# Designing a nanobody against a Flavobacteriaceae RNA-binding protein

The target is an RNA-binding protein from a Flavobacteriaceae bacterium.

Target sequence: MRADLILWNLRYFKSRTLASQACKNGRIKVLGKSIKPSKEIFIGDKIFINKDQILKDITILKLPKNRIGAKIIDLYRKEEGVINKSNNINIKNISIKRTKGSGRPTKKERREIDKYSVK

Starting nanobody, numbered sequentially along the chain: QVQLVESGGGLVQAGGSLRLSCAVSGRIDSAADMGWFRQAPGKEREFVATIAGVWDLPLYADSVKGRFTISRDTAKNMVFLQMNSLKIEDTALYYCAVARIPGFNRMIRPEGMDYWGQGTQVTVSS

Predicted starting complex, target first:
């Protein structure tokens, strides 16, 4: 599946055109290299995303054949880490986004996640 | 094979400065995460500073922010840690480490590192 399509379907960009432009601008990397919008992405691939001063690395769990609803998006990818460049503070998205039923973040933890996560 | 050799440790008075160097032999991708961890006696090895190689972005533990500066010279395959305003609690064995596969959550965890140096002792006295 094309990288630009996956990024759009996983809600990282508001349009496929913006996702394609992000690839062309070197904001999307796989294996340490900038990729073309047409780069084929497979299950298990790690994608590095630079958007709006937020850096993320994600792992593809399932190929999204359409634009995925926000409530079920964690079934399709795992956000491995998040860095906010503006304050150089890192909050690990993984430790707070556990498997459903294993534990919920506290109100304090959720507030801190919202500071550093991209929606 | 990748090998890491640290140097620049020693005895220094509190408030003093040291510069650690790590020479990396062998071939590693420029996107690899590289940095420094430390271990004080009786404590777990902890994150100090790492460069996210994918973006050439330095990250610091809160305890060292504003006092320590990580840098690297990719042409010479070297990583540096400038340590200023040293405190007694900075006393530890300092390790250079490399994660061959980059990852933001791995680069701040000892378990995420693939290669380790032997360590260089830093001792801060009053």
């Amino acid at each position: 599946m094309r990288a630009d399509l996956i990024l759009w379907n996983l809600r990282y960009f508001k349009s496929r055109t913006l996702a394609s432009q992000a690839c062309k601008n070197g904001r999307i990397k796989v294996l340490g290299k900038s990729i073309k919008p047409s780069k084929e992405i497979f299950i298990g691939d790690k994608i590095f995303i630079n958007k709006d001063q937020i850096l993320k690395d994600i792992t593809i769990l399932k190929l999204p054949k359409n634009r995925i609803g926000a409530k079920i998006i964690d079934l399709y990818r795992k956000e491995e880490g998040v860095i906010n460049k503006s304050n150089n503070i890192n909050i690990k998205n993984i430790s707070i986004k556990r498997t459903k039923g294993s534990g919920r973040p506290t109100k304090k933890e959720r507030r801190e996640i919202d500071k550093y996560s991209v929606k | 094979q990748v090998q890491l050799v640290e140097s620049g440790g020693g005895l220094v008075q509190a408030g003093g400065s040291l510069r650690l160097s790590c020479a990396v032999s062998g071939r590693i991708d420029s996107a690899a995460d590289m940095g420094w961890f430390r271990q004080a006696p009786g404590k777990e090895r902890e994150f100090v500073a790492t460069i996210a190689g994918v973006w050439d972005l330095p990250l610091y533990a809160d305890s060292v922010k504003g006092r320590f500066t990580i840098s690297r010279d990719t042409a010479k395959n070297m990583v540096f840690l400038q340590m200023n305003s040293l405190k007694i609690e900075d006393t530890a064995l300092y390790y250079c480490a490399v994660a061959r596969i980059p990852g933001f959550n791995r680069m701040i965890r000892p378990e995420g590192m693939d290669y380790w140096g032997q360590g260089t002792q830093v001792t801060v006295s009053s």

Every structure and binding effect described here is a computed prediction, not a measurement.

## CDR2 and its surroundings

If you tried L59G+I108V in the starting binder, what would you anticipate for binding? Essentially no predicted change. Glycine removes the CDR2 side chain resting on target I83, while CDR3 position 108 has no lasting target contact as either isoleucine or valine. The binder shifts, and the lost contact appears dispensable in this pairing. The starting design remains the baseline, which only an improved variant replaces.

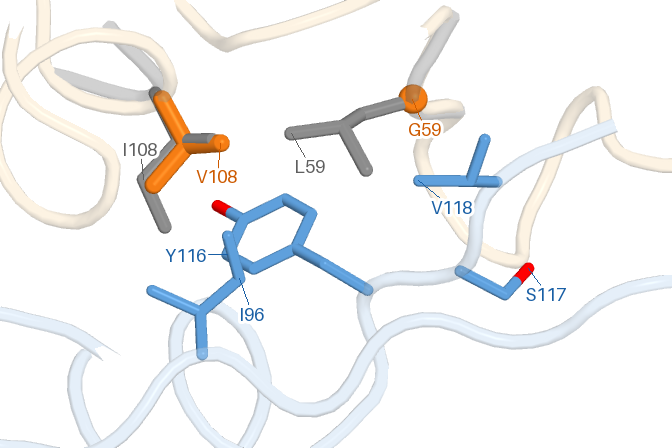
L59G+I108V near target I96, Y116, S117 and V118, with the old binder overlaid on the new pose, old side chains gray, new ones orange and target residues blue. Dashes in these pictures mark polar contacts in a single prediction; the description keeps to bonds found in a majority of the models.

Is P58E favourable or unfavourable for binding? Neither; it looks neutral in the prediction. This CDR2 proline has no regular target partner, and glutamate only grazes target I91. As the pose shifts, binder W55 gains target I49 and binder L59 gains target I94, but binder V54 loses its backbone hydrogen bond to target K29. These changes may offset one another.

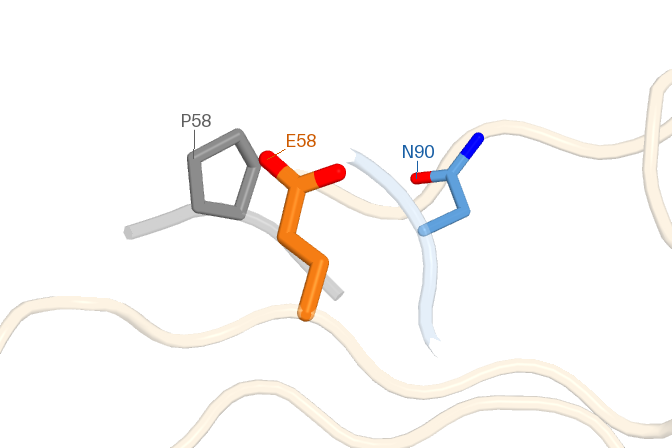
P58E beside target N90.

True or false: V54D+L57Y would boost affinity. False; predicted affinity falls sharply, and no reliable bound arrangement emerges. In the baseline's CDR2, V54 lies against target K29 and F48, and L57 against target I83. Aspartate might seem a partner for the lysine, but placing a charge against a phenyl ring could be costly. This pair alone cannot separate the two swaps.

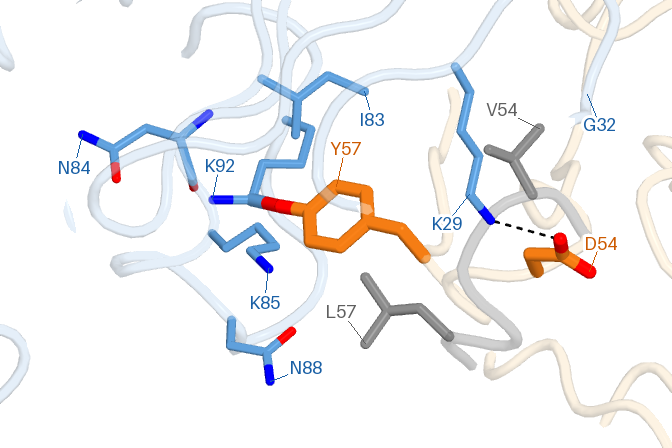
V54D+L57Y near target K29, G32, I83 and K85.

## The two loops around target F48

What would you expect from V54I+N105L? A decline in predicted binding, with no trustworthy pose. Isoleucine adds one carbon at the binder's contact with target K29 and F48, while leucine replaces a polar CDR3 residue lying against target I94. Added hydrophobicity is apparently not enough, though either swap could be responsible.

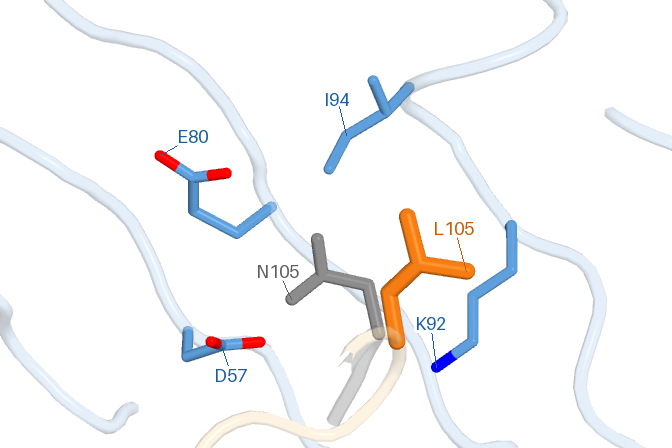
N105L overlaid on the earlier pose, near target D57, E80, K92 and I94.

Would P58K+F104L help or hurt binding? It is predicted to hurt, leaving the pose uncertain. Binder F104, in CDR3, touches target F48, L55, K56, D57, G81 and I83, and its backbone hydrogen-bonds to that D57. Leucine may fill this broad site poorly. However, the accompanying lysine adds positive charge near a lysine-rich target and could also contribute.

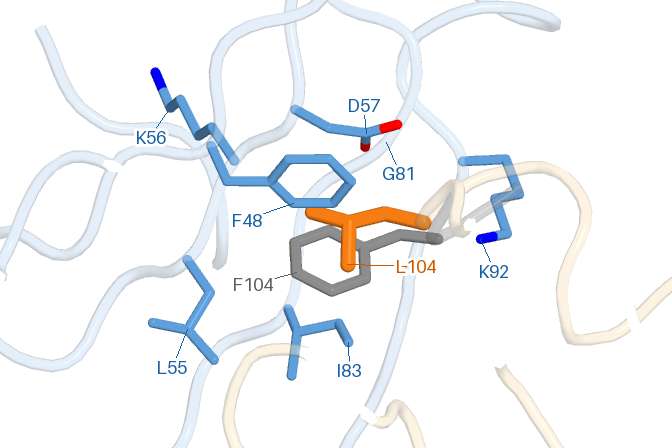
F104L overlaid on the earlier pose, among target F48, L55, K56, D57, G81 and I83.

True or false: W55L+R109W would strengthen binding. False; computed binding is much weaker, and the binder finds no convincing placement. Its CDR2 W55 spans target R27, K29, F48, N50 and L55, whereas its CDR3 R109 has no consistent partner. Losing a flat ring that covers so much surface is the likelier cause, although the swaps are not separated.

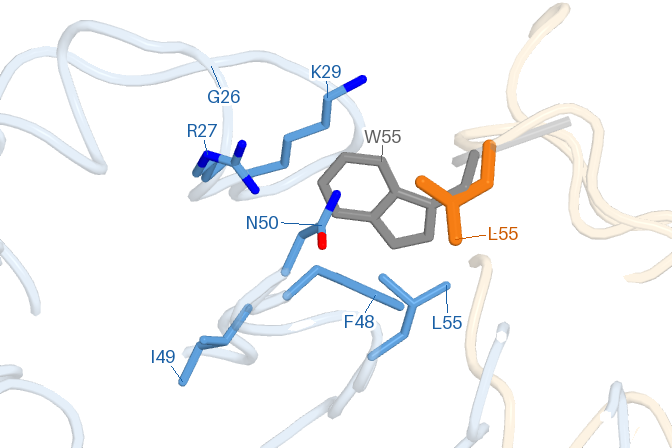
W55L overlaid on the earlier pose, facing target R27, K29, F48, N50 and L55.

If you introduced P102S+N105Q into CDR3, how would binding respond? With a predicted decline. Binder P102 rests on target F48 and makes a backbone hydrogen bond to target K46. In the shifted pose, serine keeps the first contact but loses the bond. Glutamine reaches target E80 as well as I94, yet the pair still fares worse.

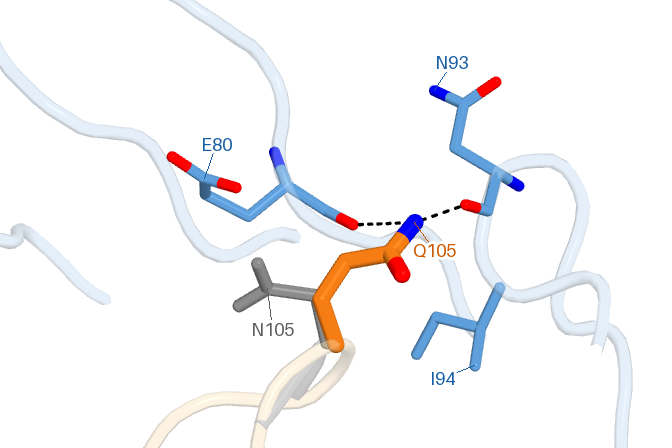
N105Q near target E80, N93 and I94, with the old binder overlaid on the new pose.

Is P102G alone favourable or unfavourable? Unfavourable in the model, with no dependable pose. Glycine removes the ring that meets target F48 and frees the backbone. Together with the serine variant, this suggests that proline holds CDR3 in a shape suited to bonding with target K46.

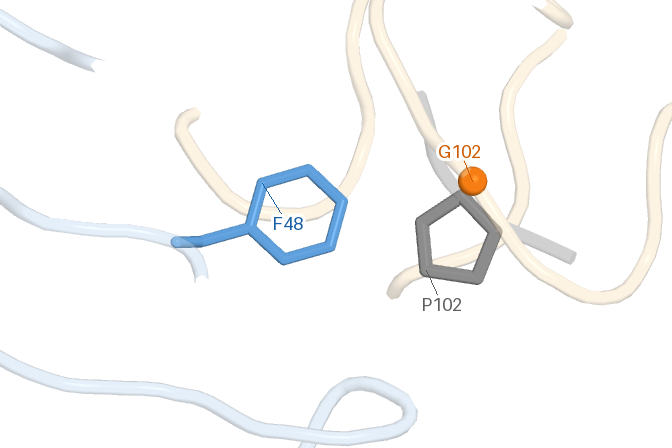
P102G beside target F48.

True or false: W55L+F104W would raise affinity. False; predicted affinity drops steeply, and the complex cannot be placed with confidence. Both binder rings that meet target F48 and L55 change at once, one giving way to leucine and the other growing. Since W55L also appears in an earlier large decline, this says little about tryptophan at 104 by itself.

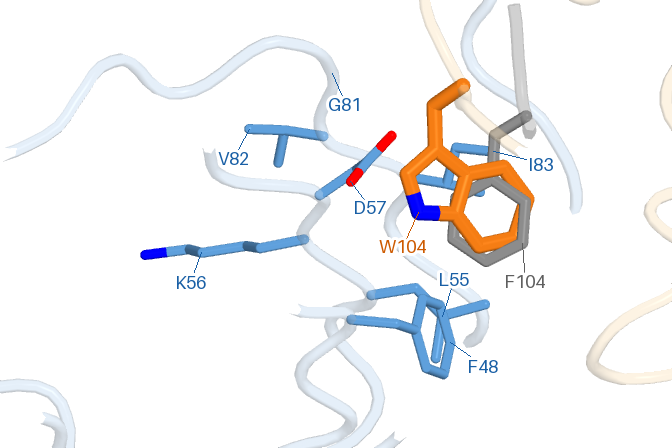
F104W among target F48, L55, K56, D57, G81 and I83.

## CDR2 along the target's strands

What outcome would you anticipate from L57Y+P58G? Essentially no change in predicted binding, so the baseline stays. Tyrosine keeps leucine's contact with target I83 and adds target L55 and K85, while glycine, like the proline, has no lasting partner. Binder W55 also gains target I49. The extra contacts bring no net benefit, but tolerance of tyrosine here points toward V54D as the problem in V54D+L57Y.

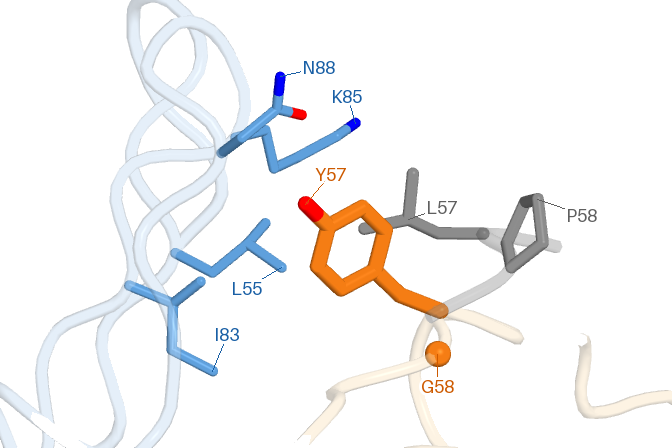
L57Y+P58G near target L55, I83, K85 and N88.

Does W55S+I108Q favour or disfavour binding? It strongly disfavours binding in the prediction, and no credible pose remains. Binder position 108 has no steady target contact in the baseline, so suspicion falls on 55. A small, polar serine probably cannot cover target F48 and L55 or the long side chains of target R27 and K29.

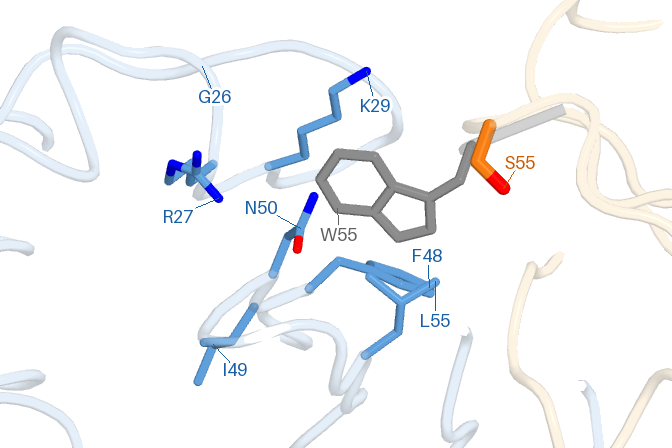
W55S overlaid on the earlier pose, facing target R27, K29, F48, N50 and L55.

True or false: V54M+N105V would improve affinity. False; modelled affinity goes down. Methionine adds target G32 to valine's contacts with target K29 and F48, and the new valine at 105 touches target I96 as well as I94. Elsewhere, binder W55 loses target R27, and binder P102 loses both target F48 and its bond to target K46. The local gains seem to come at the expense of more central contacts.

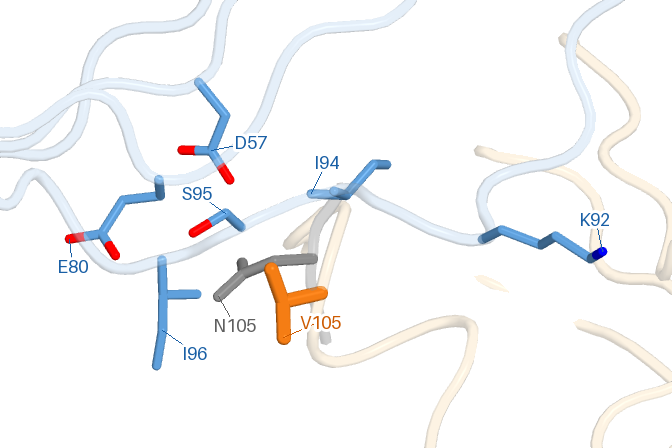
N105V near target D57, E80, I94 and I96.

If you tried W55F, what would you expect? An improvement in predicted binding, making this variant the baseline. Phenylalanine keeps target R27, K29, F48, N50 and L55 and adds I49. Binder L57 gains target L55, although binder V54 loses its backbone bond to target K29. The smaller ring may sit more snugly while retaining the flat face that leucine and serine lack. Reaching target I49 is unlikely to be the whole explanation, because two neutral variants do so too.

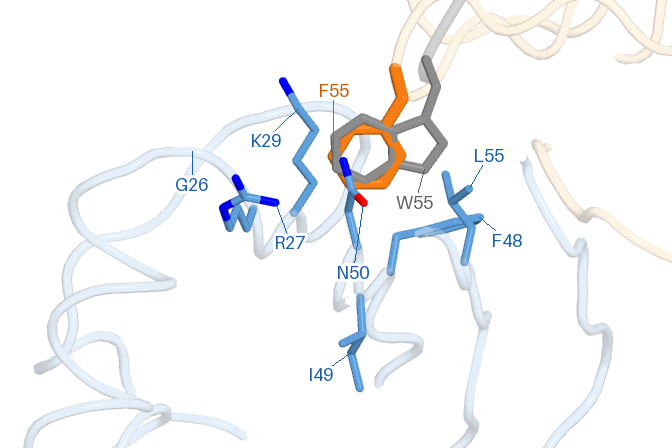
W55F among target R27, K29, F48, I49, N50 and L55.

## CDR3 and the margins of the interface

Is M107L+M113Y favourable or unfavourable for binding? It is predicted to be favourable, and both swaps join the baseline. Neither CDR3 methionine has a regular target contact; leucine merely brushes target I83, and tyrosine makes no lasting contact. The pose shifts, bringing binder N105 against target E80 but also binder R106 near the like-charged target K46. These contacts do not readily explain the gain, which might come from a change in loop shape.

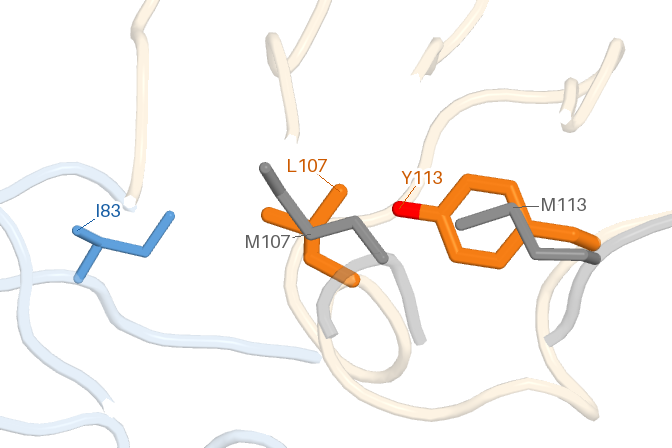
M107L+M113Y with target I83, the old binder overlaid on the new pose.

True or false: A31G+I108K would boost affinity. False; computed affinity stays level, and neither swap is kept. CDR1 position 31 skims target G32 either way. Binder I108 now rests on target Y116 in the baseline, and lysine gives up that contact. The shifted pose also separates binder R106 from target K46, so relief of repulsion may balance the loss.

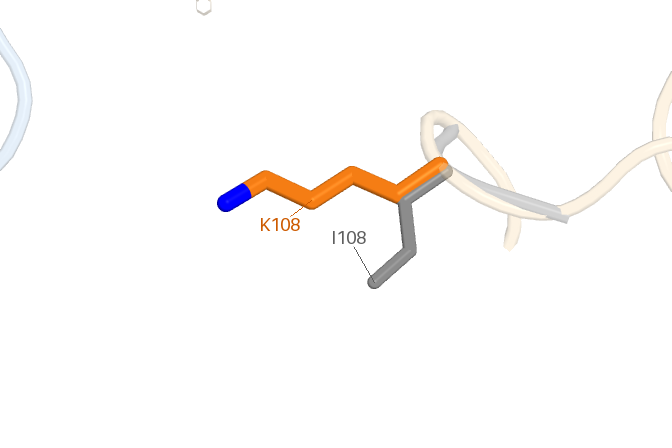
I108K with the old binder overlaid on the new pose and no target residue near enough to draw.

What would you anticipate from A52I+N105S? Better predicted binding, and the pair enters the baseline. In CDR2, isoleucine reaches target L55 where alanine had no steady contact. Serine trades asparagine's packing on target E80 for light touches on target D57, E80, G81 and I96. Binder V54 loses target K29, and binder L57 loses target I83 and K85. Fuller hydrophobic cover of target L55 is a plausible benefit, but neither swap can be credited alone.

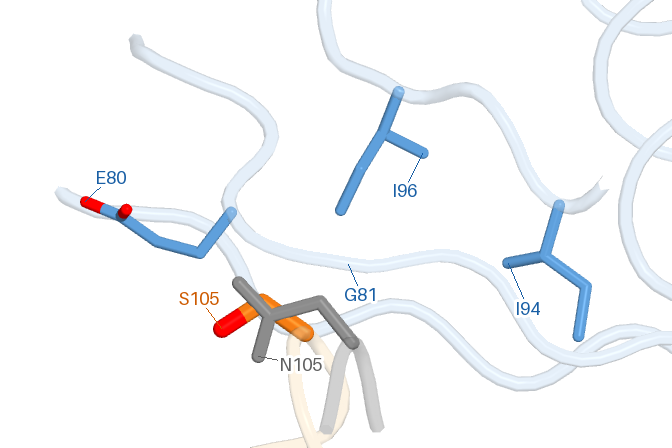
N105S near target E80, G81, I94 and I96.

Would F55W+S105G help or hurt? It hurts predicted binding badly and is dropped. Tryptophan loses target I49, and binder L57 loses target L55, though binder V54 regains target K29. Glycine, like serine, only skims the region around target E80. The result fits the earlier preference for phenylalanine, but a more flexible CDR3 could share the blame.

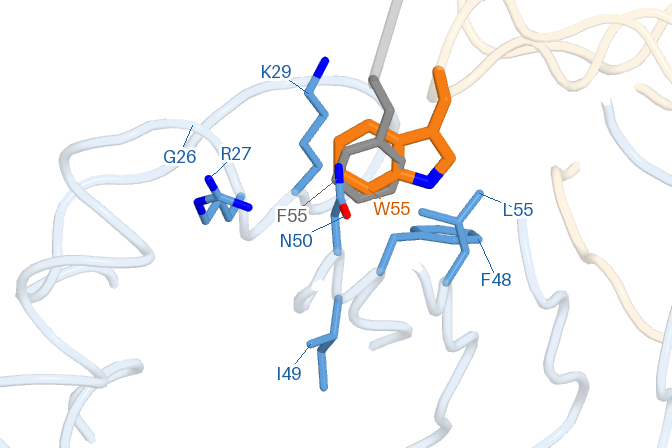
F55W among target R27, K29, F48, I49, N50 and L55.

True or false: V54F+I108M would tighten binding. False; predicted binding weakens greatly, no reliable pose emerges, and the baseline stands. Binder V54 lies against target F48, and binder I108 against target Y116. Position 108 tolerates valine and lysine in other variants, whereas every variant replacing V54 declines, so crowding by the new ring is the likelier cause.

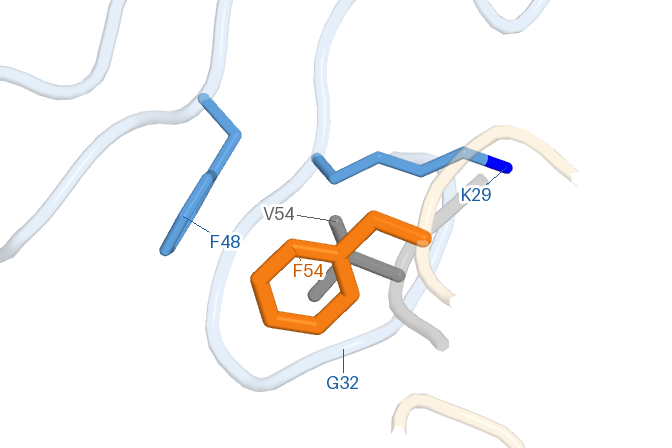
V54F near target K29, G32 and F48.

## What this target wants

The best design carries A52I+W55F+N105S+M107L+M113Y. It is predicted to bind far better than the starting nanobody, with moderate confidence in its modelled interface.

Final sequence: QVQLVESGGGLVQAGGSLRLSCAVSGRIDSAADMGWFRQAPGKEREFVATIIGVFDLPLYADSVKGRFTISRDTAKNMVFLQMNSLKIEDTALYYCAVARIPGFSRLIRPEGYDYWGQGTQVTVSS

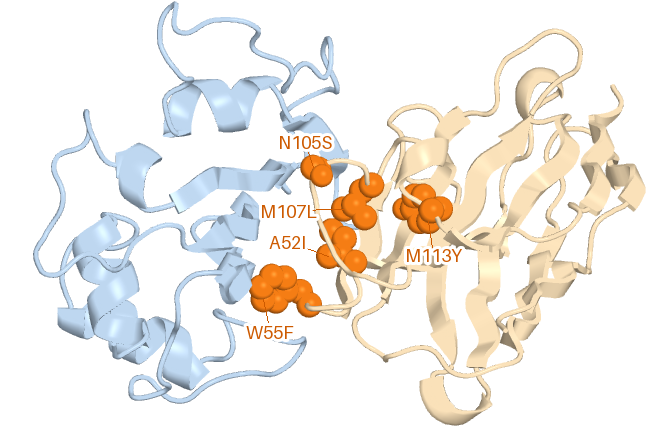
The final complex, with the target pale blue, the binder pale orange and side chains that differ from the start as orange spheres.

The predictions favour two aromatic binder residues around target F48 and L55. At 55, phenylalanine outperforms tryptophan. F104 covers the adjoining surface through target I83 and bonds to target D57 through its backbone. Beside them, the models favour a compact valine at 54 and a rigid proline at 102, whose backbone bonds to target K46.

Aliphatic side chains complete the patch, with binder I52 and L57 on target L55 and binder L59 on target I83. Farther out, binder I108 meets target Y116, while framework Y60 makes a backbone hydrogen bond with target S117 and rests on target K119. Serine at 105, L107 and Y113 are favoured only as members of their pairs, and binder positions 31, 57, 58, 59 and 108 each accept some change.

The predictions argue against glycine at 102 and, less firmly because the swaps come in pairs, against non-aromatic residues at 55, replacing F104, or adding bulk or charge at 54. Extra contacts at the rim appear to be worth little if they disturb the packing around target F48.